# Side-chain substitutions in a minibinder against an Oscillibacter head-tail connector protein

The target was the head-tail connector protein from Oscillibacter.

Target sequence: MAELTEERRKTLLAYCRIDEEDPDVSLVPGWYAASVAYMTGAGVSIPQDGTDRRALYDLCINYMVLDKYERRNMTITGPIVAENPAFRQTLNQLKLTEPVPELGTGSGG

Starting binder sequence: MSAKELKAIIRKKVLDFVNSEPDPDDFDWEEVFSLLSQLPNEEEREALLKRILDVMADARERYERRAAAQ

The predicted pose of the binder on its target:
Amino acid sequence: MAELTEERRKTLLAYCRIDEEDPDVSLVPGWYAASVAYMTGAGVSIPQDGTDRRALYDLCINYMVLDKYERRNMTITGPIVAENPAFRQTLNQLKLTEPVPELGTGSGG
Amino acid sequence: MSAKELKAIIRKKVLDFVNSEPDPDDFDWEEVFSLLSQLPNEEEREALLKRILDVMADARERYERRAAAQ
Repeated sequence: MAELTEERRKTLLAYCRIDEEDPDVSLVPGWYAASVAYMTGAGVSIPQDGTDRRALYDLCINYMVLDKYERRNMTITGPIVAENPAFRQTLNQLKLTEPVPELGTGSGG
Repeated sequence: MSAKELKAIIRKKVLDFVNSEPDPDDFDWEEVFSLLSQLPNEEEREALLKRILDVMADARERYERRAAAQ
């Protein structure tokens, strides 16, 4: 599970252009958690911190949290972030390169 | 060719295809299955195939959404 560190939260707010004084800033951790859950459900595990793979992963999180922030006061049907080519291409690269866990092939008997 | 190199080739073929915003019916499954069959480890083959199927399902959803918006 990717923990939302204070450093990561600050970069996320900067990416989304959310002021600390924004009354909706308290929703950001929930949006972050939902975005992480989406990536897990899409078959993408949280990469090791400080890797190029983690940078791509965090970019996908950024796209999704910004989408949730922009939709916070509107009725929007369908996944708008799914239409973003940068998000889709990055997500697909992550899916296809997801490491195969060798430890998951332990005794099945 | 090493399994690592073969997987990279397969991944590139899939990524190049889906990134072109394609009609998913144009995907060359015969070529991809042929390349997959050359991977000696069954678990790696099945894992990569599962990922390819997922990526191709997303490509189909995108294609159908574009078609519906026409």

All structures and changes in binding described here were predicted by computation, not measured.

## Variant 1

The first substitution was glutamate 43 to leucine, in the binder's third helix, where Glu43 had only grazed the target's Thr105. Computed binding went up, and the variant became the running best. Leu43 lay against the target's Leu103, suggesting that a nonpolar side chain suited this hydrophobic loop residue better than a carboxylate did.

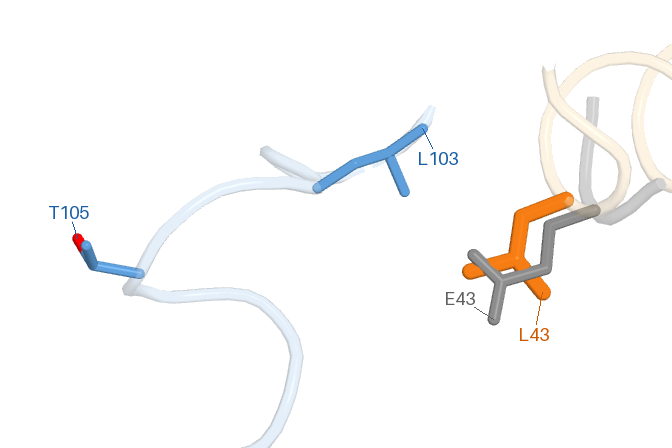
Glutamate 43 (gray) to leucine (orange), with the target's Leu103 and Thr105 in blue. The close-ups each come from a single predicted structure, whose polar contacts are dashed; some don't hold up in repeat predictions, and the text doesn't count them.

## Variant 2

Helix 3 received two substitutions, glutamate 44 to glutamine and aspartate 58 to glutamate. Glu44 had rested on the target's Leu103, while Asp58 had formed salt bridges with its Arg88 and Lys95. The pair was computed to be favorable and was carried forward.

The new contacts were light: Gln44 with the target's Val100, and Glu58 with its Arg88 and Asn92. Elsewhere, binder Arg51 gained hydrogen bonds to the target backbone at Glu98 and Pro99, and binder Asp54 lost its packing against target Lys95. The new hydrogen bonds may have outweighed the losses, but neither substitution could be credited alone.

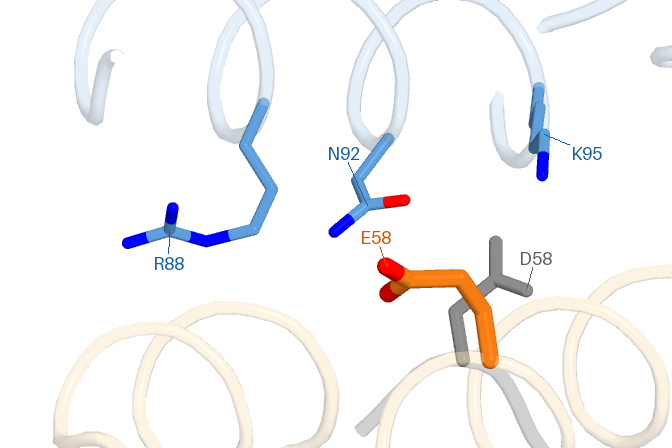
Aspartate 58 to glutamate, with the target's Arg88, Asn92 and Lys95.

## Variant 3

Valine 14 to threonine, in helix 1, accompanied leucine 48 to methionine, in helix 3. Val14 had sat against the target's Leu96, which Leu48 only brushed. Computed binding went down, so the running best stood. Both contacts persisted, leaving the decline unexplained.

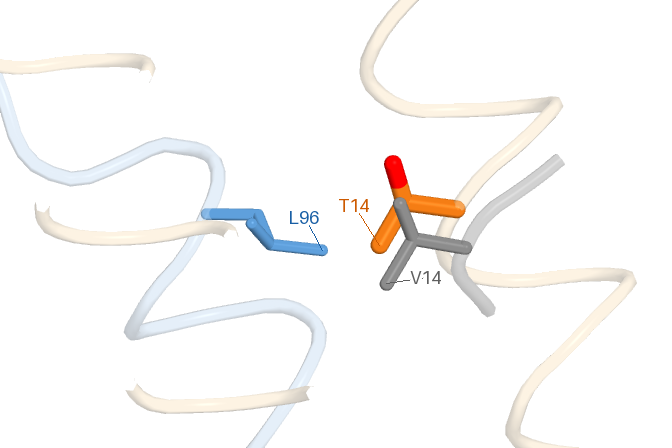
Valine 14 to threonine, beside the target's Leu96.

## Variant 4

Arginine 65 to lysine altered a helix 3 residue that had no lasting contact with the target. Computed binding was essentially unchanged, and arginine was retained. Lys65 also stayed clear of the target and carried the same charge, which probably explained the tolerance.

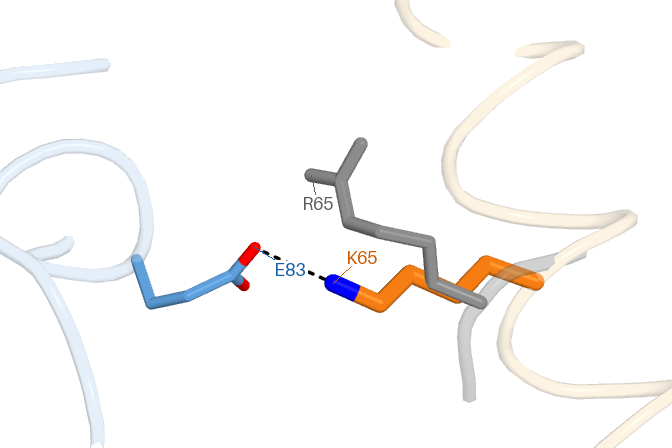
Arginine 65 to lysine, with the target's Glu83.

## Variant 5

In helix 1, arginine 11 to alanine was paired with valine 14 to threonine. Both old residues had touched the target's Leu96; Arg11 had also hydrogen-bonded to its backbone and contacted the adjacent Thr97. Computed binding held level, and neither substitution was kept. Ala11 and Thr14 both still met target Leu96, so the arginine's additional contacts appeared dispensable.

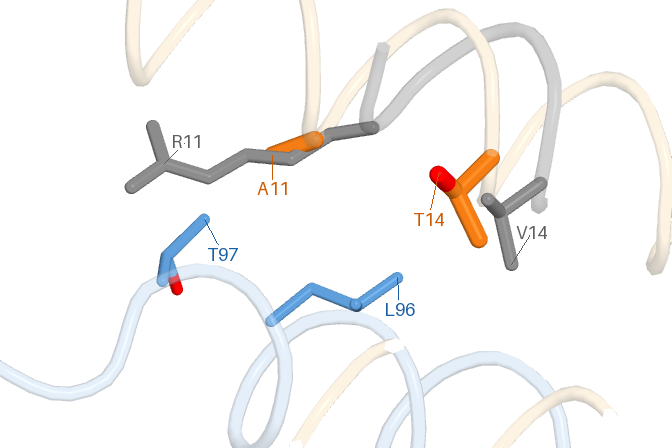
Arginine 11 to alanine and valine 14 to threonine, with the target's Leu96 and Thr97.

## Variant 6

This variant combined arginine 11 to asparagine with glutamine 44 to isoleucine. Arg11 had engaged the target's Leu96 and Thr97, and Gln44 had just reached its Val100. The variant was expected to bind about as well as the running best, which stayed in place. Asn11 preserved the packing and backbone hydrogen bond at target Leu96, and Ile44 remained marginal. The lost contact with target Thr97 again seemed to matter little.

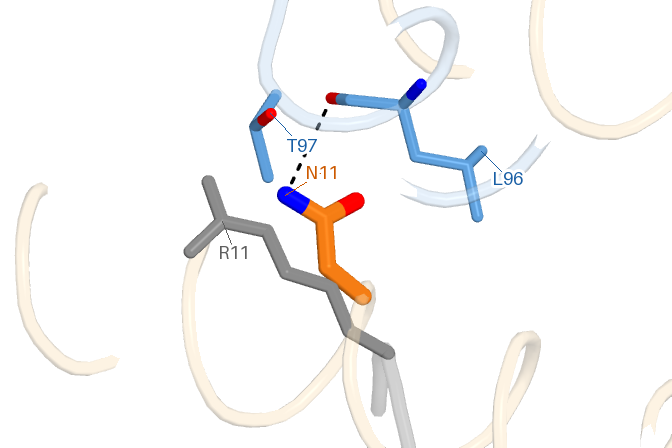
Arginine 11 to asparagine, with the target's Leu96 and Thr97.

## Variant 7

Lysine 4 to tyrosine, in helix 1, came with glutamate 58 to lysine. Lys4 had lain outside the interface, while Glu58 had skimmed the target's Arg88 and Asn92. The pair was computed to be neutral and was dropped. Tyr4 found no partner, and Lys58 only brushed target Lys95. Position 58 was perhaps too loosely engaged for a charge reversal to register.

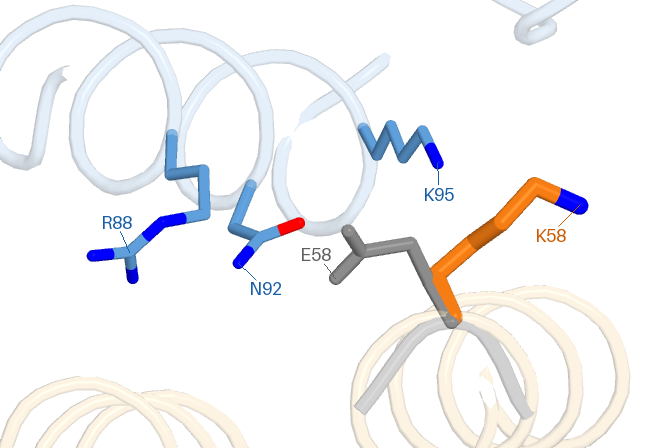
Glutamate 58 to lysine, with the target's Arg88, Asn92 and Lys95.

## Variant 8

Helix 1 received lysine 7 to arginine and arginine 11 to alanine. Lys7 had lacked a stable partner, whereas Arg11 had contacted the target's Leu96 and Thr97. The variant was expected to be a stronger binder and became the running best.

Arg7 now reached the target's Val100, Ala11 still met its Leu96, and binder Gln44 gained a hydrogen bond to the backbone of target Pro101. Binder Ala47 and Arg51 lost their packing against target Val100 and Leu96, respectively. Because Ala11 had brought no gain alongside Thr14, Arg7 was a plausible contributor, although it may have needed the room that alanine left one helical turn away.

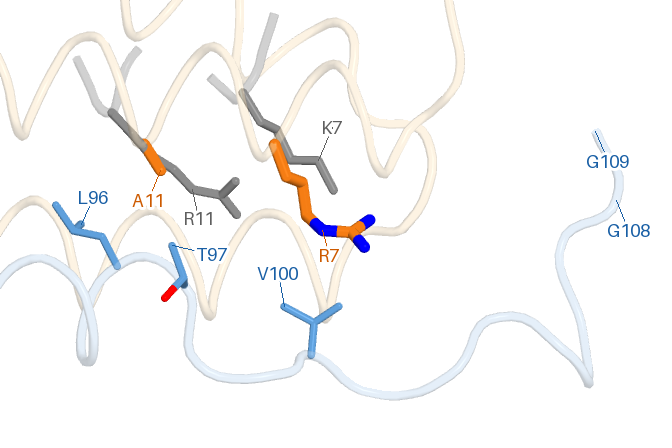
Lysine 7 to arginine and arginine 11 to alanine, with target residues including Leu96, Thr97 and Val100.

## Variant 9

Proline 22 to glycine and aspartate 23 to asparagine altered binder loop residues that lay away from the target. Computed binding scarcely moved, and the original loop was kept. The new residues made no contact either, so flexibility and charge here seemed unimportant.

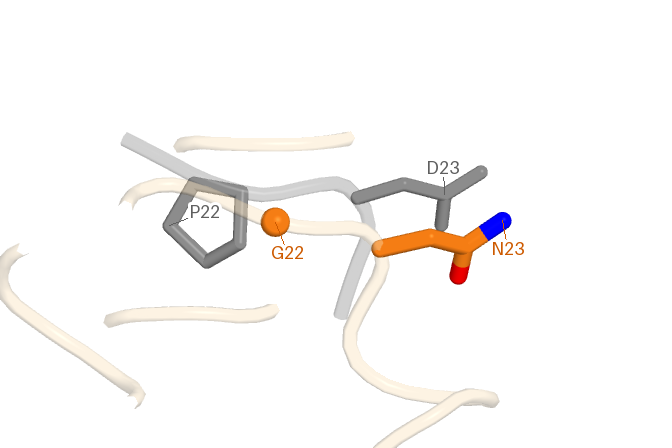
Proline 22 to glycine and aspartate 23 to asparagine, with no target residue near enough to draw.

## Variant 10

Glutamine 44 to glutamate was combined with arginine 51 to histidine, both in helix 3. Gln44 had touched the target's Val100 and hydrogen-bonded to its Pro101 backbone; Arg51 had bonded to the target backbone at Glu98 and Pro99. Computed binding fell sharply, and the pair was rejected.

Glu44 kept only the Val100 contact, while His51 settled against the target's Gly43 and Lys95. The missing hydrogen bonds were a likely cause: histidine lacks arginine's reach, and charged glutamate cannot donate to a backbone carbonyl.

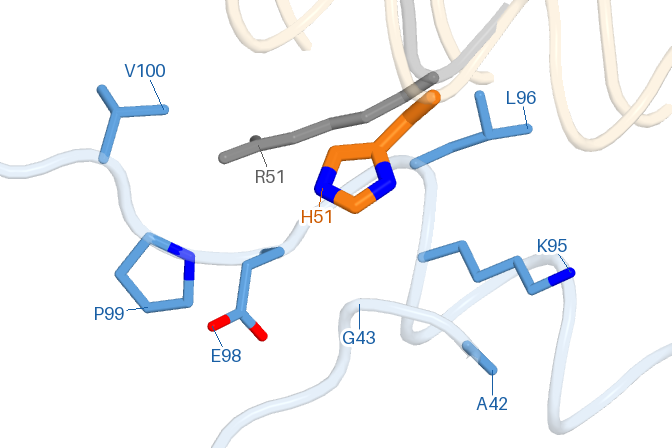
Arginine 51 to histidine, with target residues including Gly43, Lys95, Glu98 and Pro99.

## Variant 11

Leucine 39 to isoleucine, in a loop, accompanied valine 55 to isoleucine, in helix 3. Leu39 had been off the interface, while Val55 had nestled among the target's Asn92, Lys95 and Leu96. The variant was expected to be a much weaker binder and was discarded.

Ile39 remained uninvolved and Ile55 kept the same neighbors, but binder Arg7 and Ala11 lost their target contacts, and Gln44 its hydrogen bond. The extra bulk at 55 may have wedged the proteins apart, though an effect of Ile39 on the fold could not be excluded.

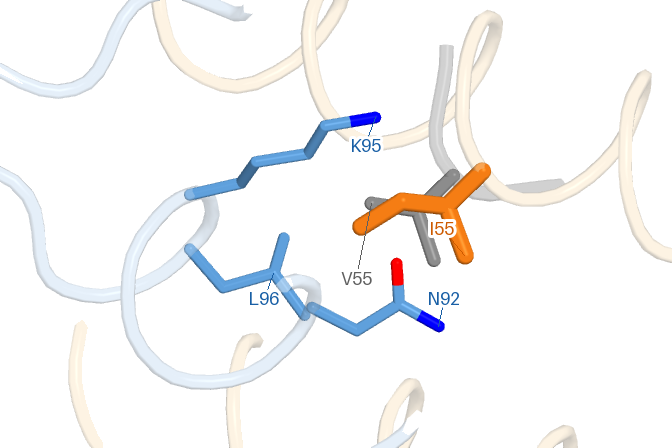
Valine 55 to isoleucine, with the target's Asn92, Lys95 and Leu96.

## Variant 12

Glutamine 44 to glutamate was next paired with methionine 56 to phenylalanine, also in helix 3. Gln44 had engaged the target's Val100 and Pro101; Met56 had no regular target partner. The combination was computed to be strongly unfavorable and was not kept. Glu44 still touched Val100 but lacked the hydrogen bond, a plausible cost. Phe56 stayed off the interface but might have disturbed the binder's own packing.

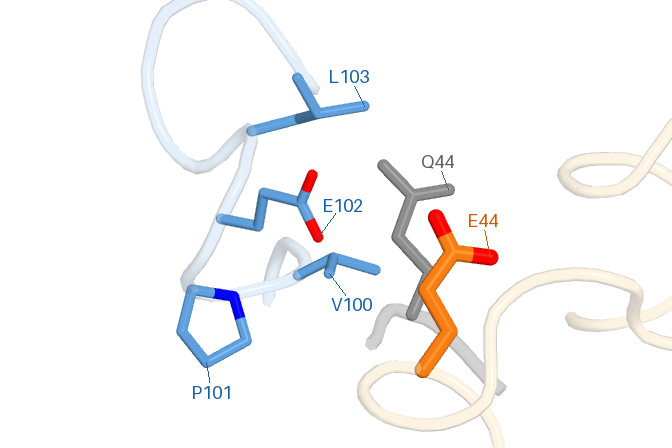
Glutamine 44 to glutamate, beside the target's Val100 through Leu103.

## Variant 13

Phenylalanine 33 to lysine replaced a helix 2 residue that lay outside the interface. No appreciable change in computed binding followed, and Phe33 stayed. Lys33 was likewise out of contact, probably explaining why such different chemistry was tolerated.

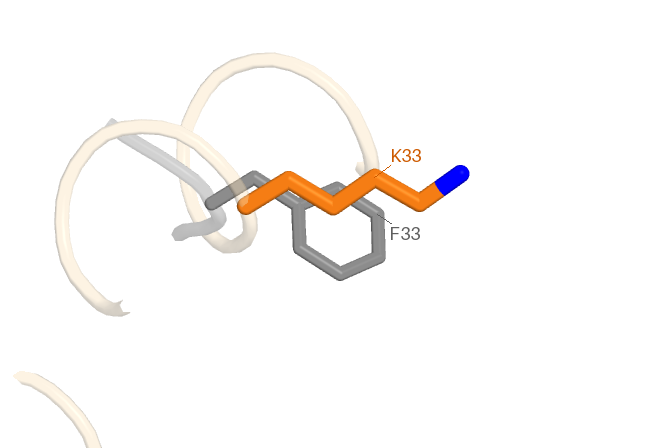
Phenylalanine 33 to lysine, with no target residue within drawing range.

## Variant 14

Valine 14 to methionine came with glutamine 44 to tyrosine. Val14 had contacted the target's Leu96, and Gln44 its Val100 and Pro101. Computed binding went down steeply, leaving the running best in place.

Met14 still met Leu96, and Tyr44 touched Val100 but hydrogen-bonded to the target backbone at Glu98 instead of Pro101. Binder Ala11 lost target Leu96, Arg51 its bond to target Pro99, and Asp54 its salt bridge with target Lys95. Either larger side chain could have displaced these contacts.

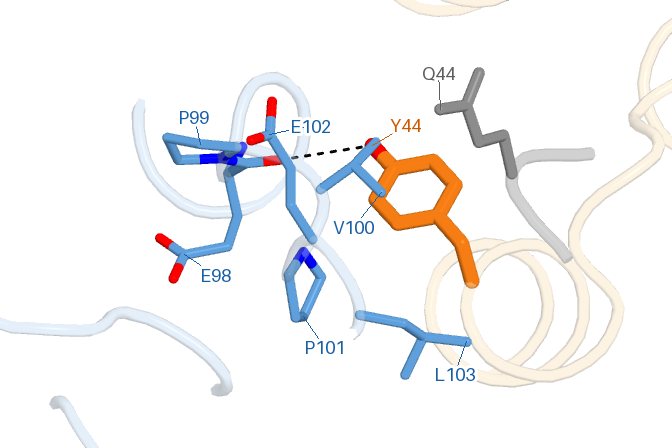
Glutamine 44 to tyrosine, beside the target's Glu98 through Leu103.

## Variant 15

Asparagine 41 to serine, in a loop, was combined with arginine 65 to lysine. Asn41 had grazed the target's Leu103, and Arg65 its Glu83. The substitutions were computed to make little difference and were set aside. Ser41 kept its faint contact and Lys65 had none, consistent with both positions being peripheral.

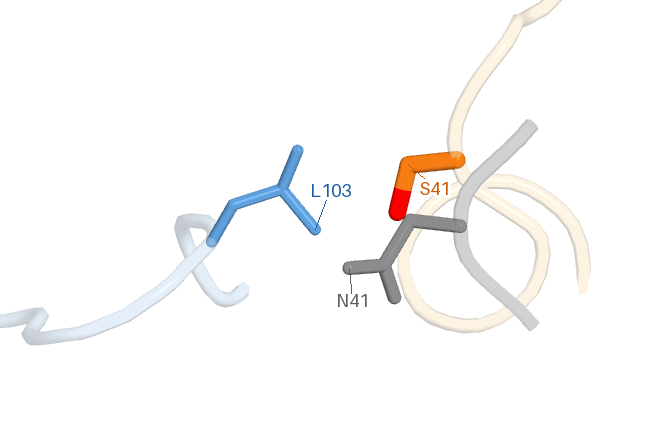
Asparagine 41 to serine, with the target's Leu103.

## Variant 16

Arginine 7 to lysine accompanied glutamine 44 to glutamate. Both old residues had touched the target's Val100, and Gln44 had bonded to its Pro101 backbone. The variant was expected to be a weaker binder and was not adopted.

Lys7 lost contact, and Glu44 only brushed Val100. Binder Ala11 left target Leu96, Arg51 traded its bond to target Pro99 for packing against Lys95 and Leu96, and binder Leu43 regained target Leu103. The added packing apparently did not make up for the losses along the target's loop.

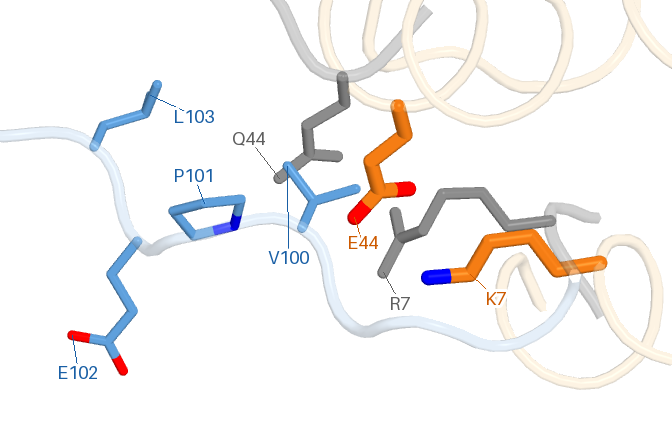
Arginine 7 to lysine and glutamine 44 to glutamate, beside the target's Val100 through Leu103.

## The final design and what the predictions favored

Variant 8 was the best overall: MSAKELRAIIAKKVLDFVNSEPDPDDFDWEEVFSLLSQLPNELQREALLKRILDVMAEARERYERRAAAQ

It carried Arg7, Ala11, Leu43, Gln44 and Glu58, and was expected to be a much stronger binder than the starting design, with a confidently predicted interface.

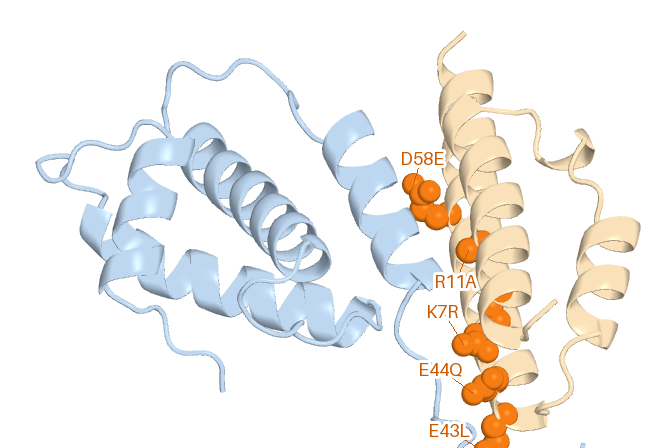
The final complex, with the target pale blue, the binder pale orange and the substituted side chains as orange spheres.

The predictions favored a nonpolar patch around the target's Leu96, supplied by binder Ala11, Val14, Leu15 and Val55. Flanking salt bridges joined binder Glu21, Asp54 and Arg62 to target Arg88, Lys95 and Glu83, respectively, although these binder residues were never varied. Along the target's loop from Glu98 to Pro101, the predictions favored long hydrogen-bond donors, binder Arg51 and Gln44, with Arg7 reaching target Val100. Leucine was preferred to glutamate at binder position 43, though its contact did not persist in the final model.

On the evidence of paired substitutions only, the predictions argued against enlarging binder positions 14 or 55, shortening Arg51, or replacing Gln44 with glutamate or tyrosine once its backbone hydrogen bond had formed. Variants confined to positions away from the interface offered no computed gain.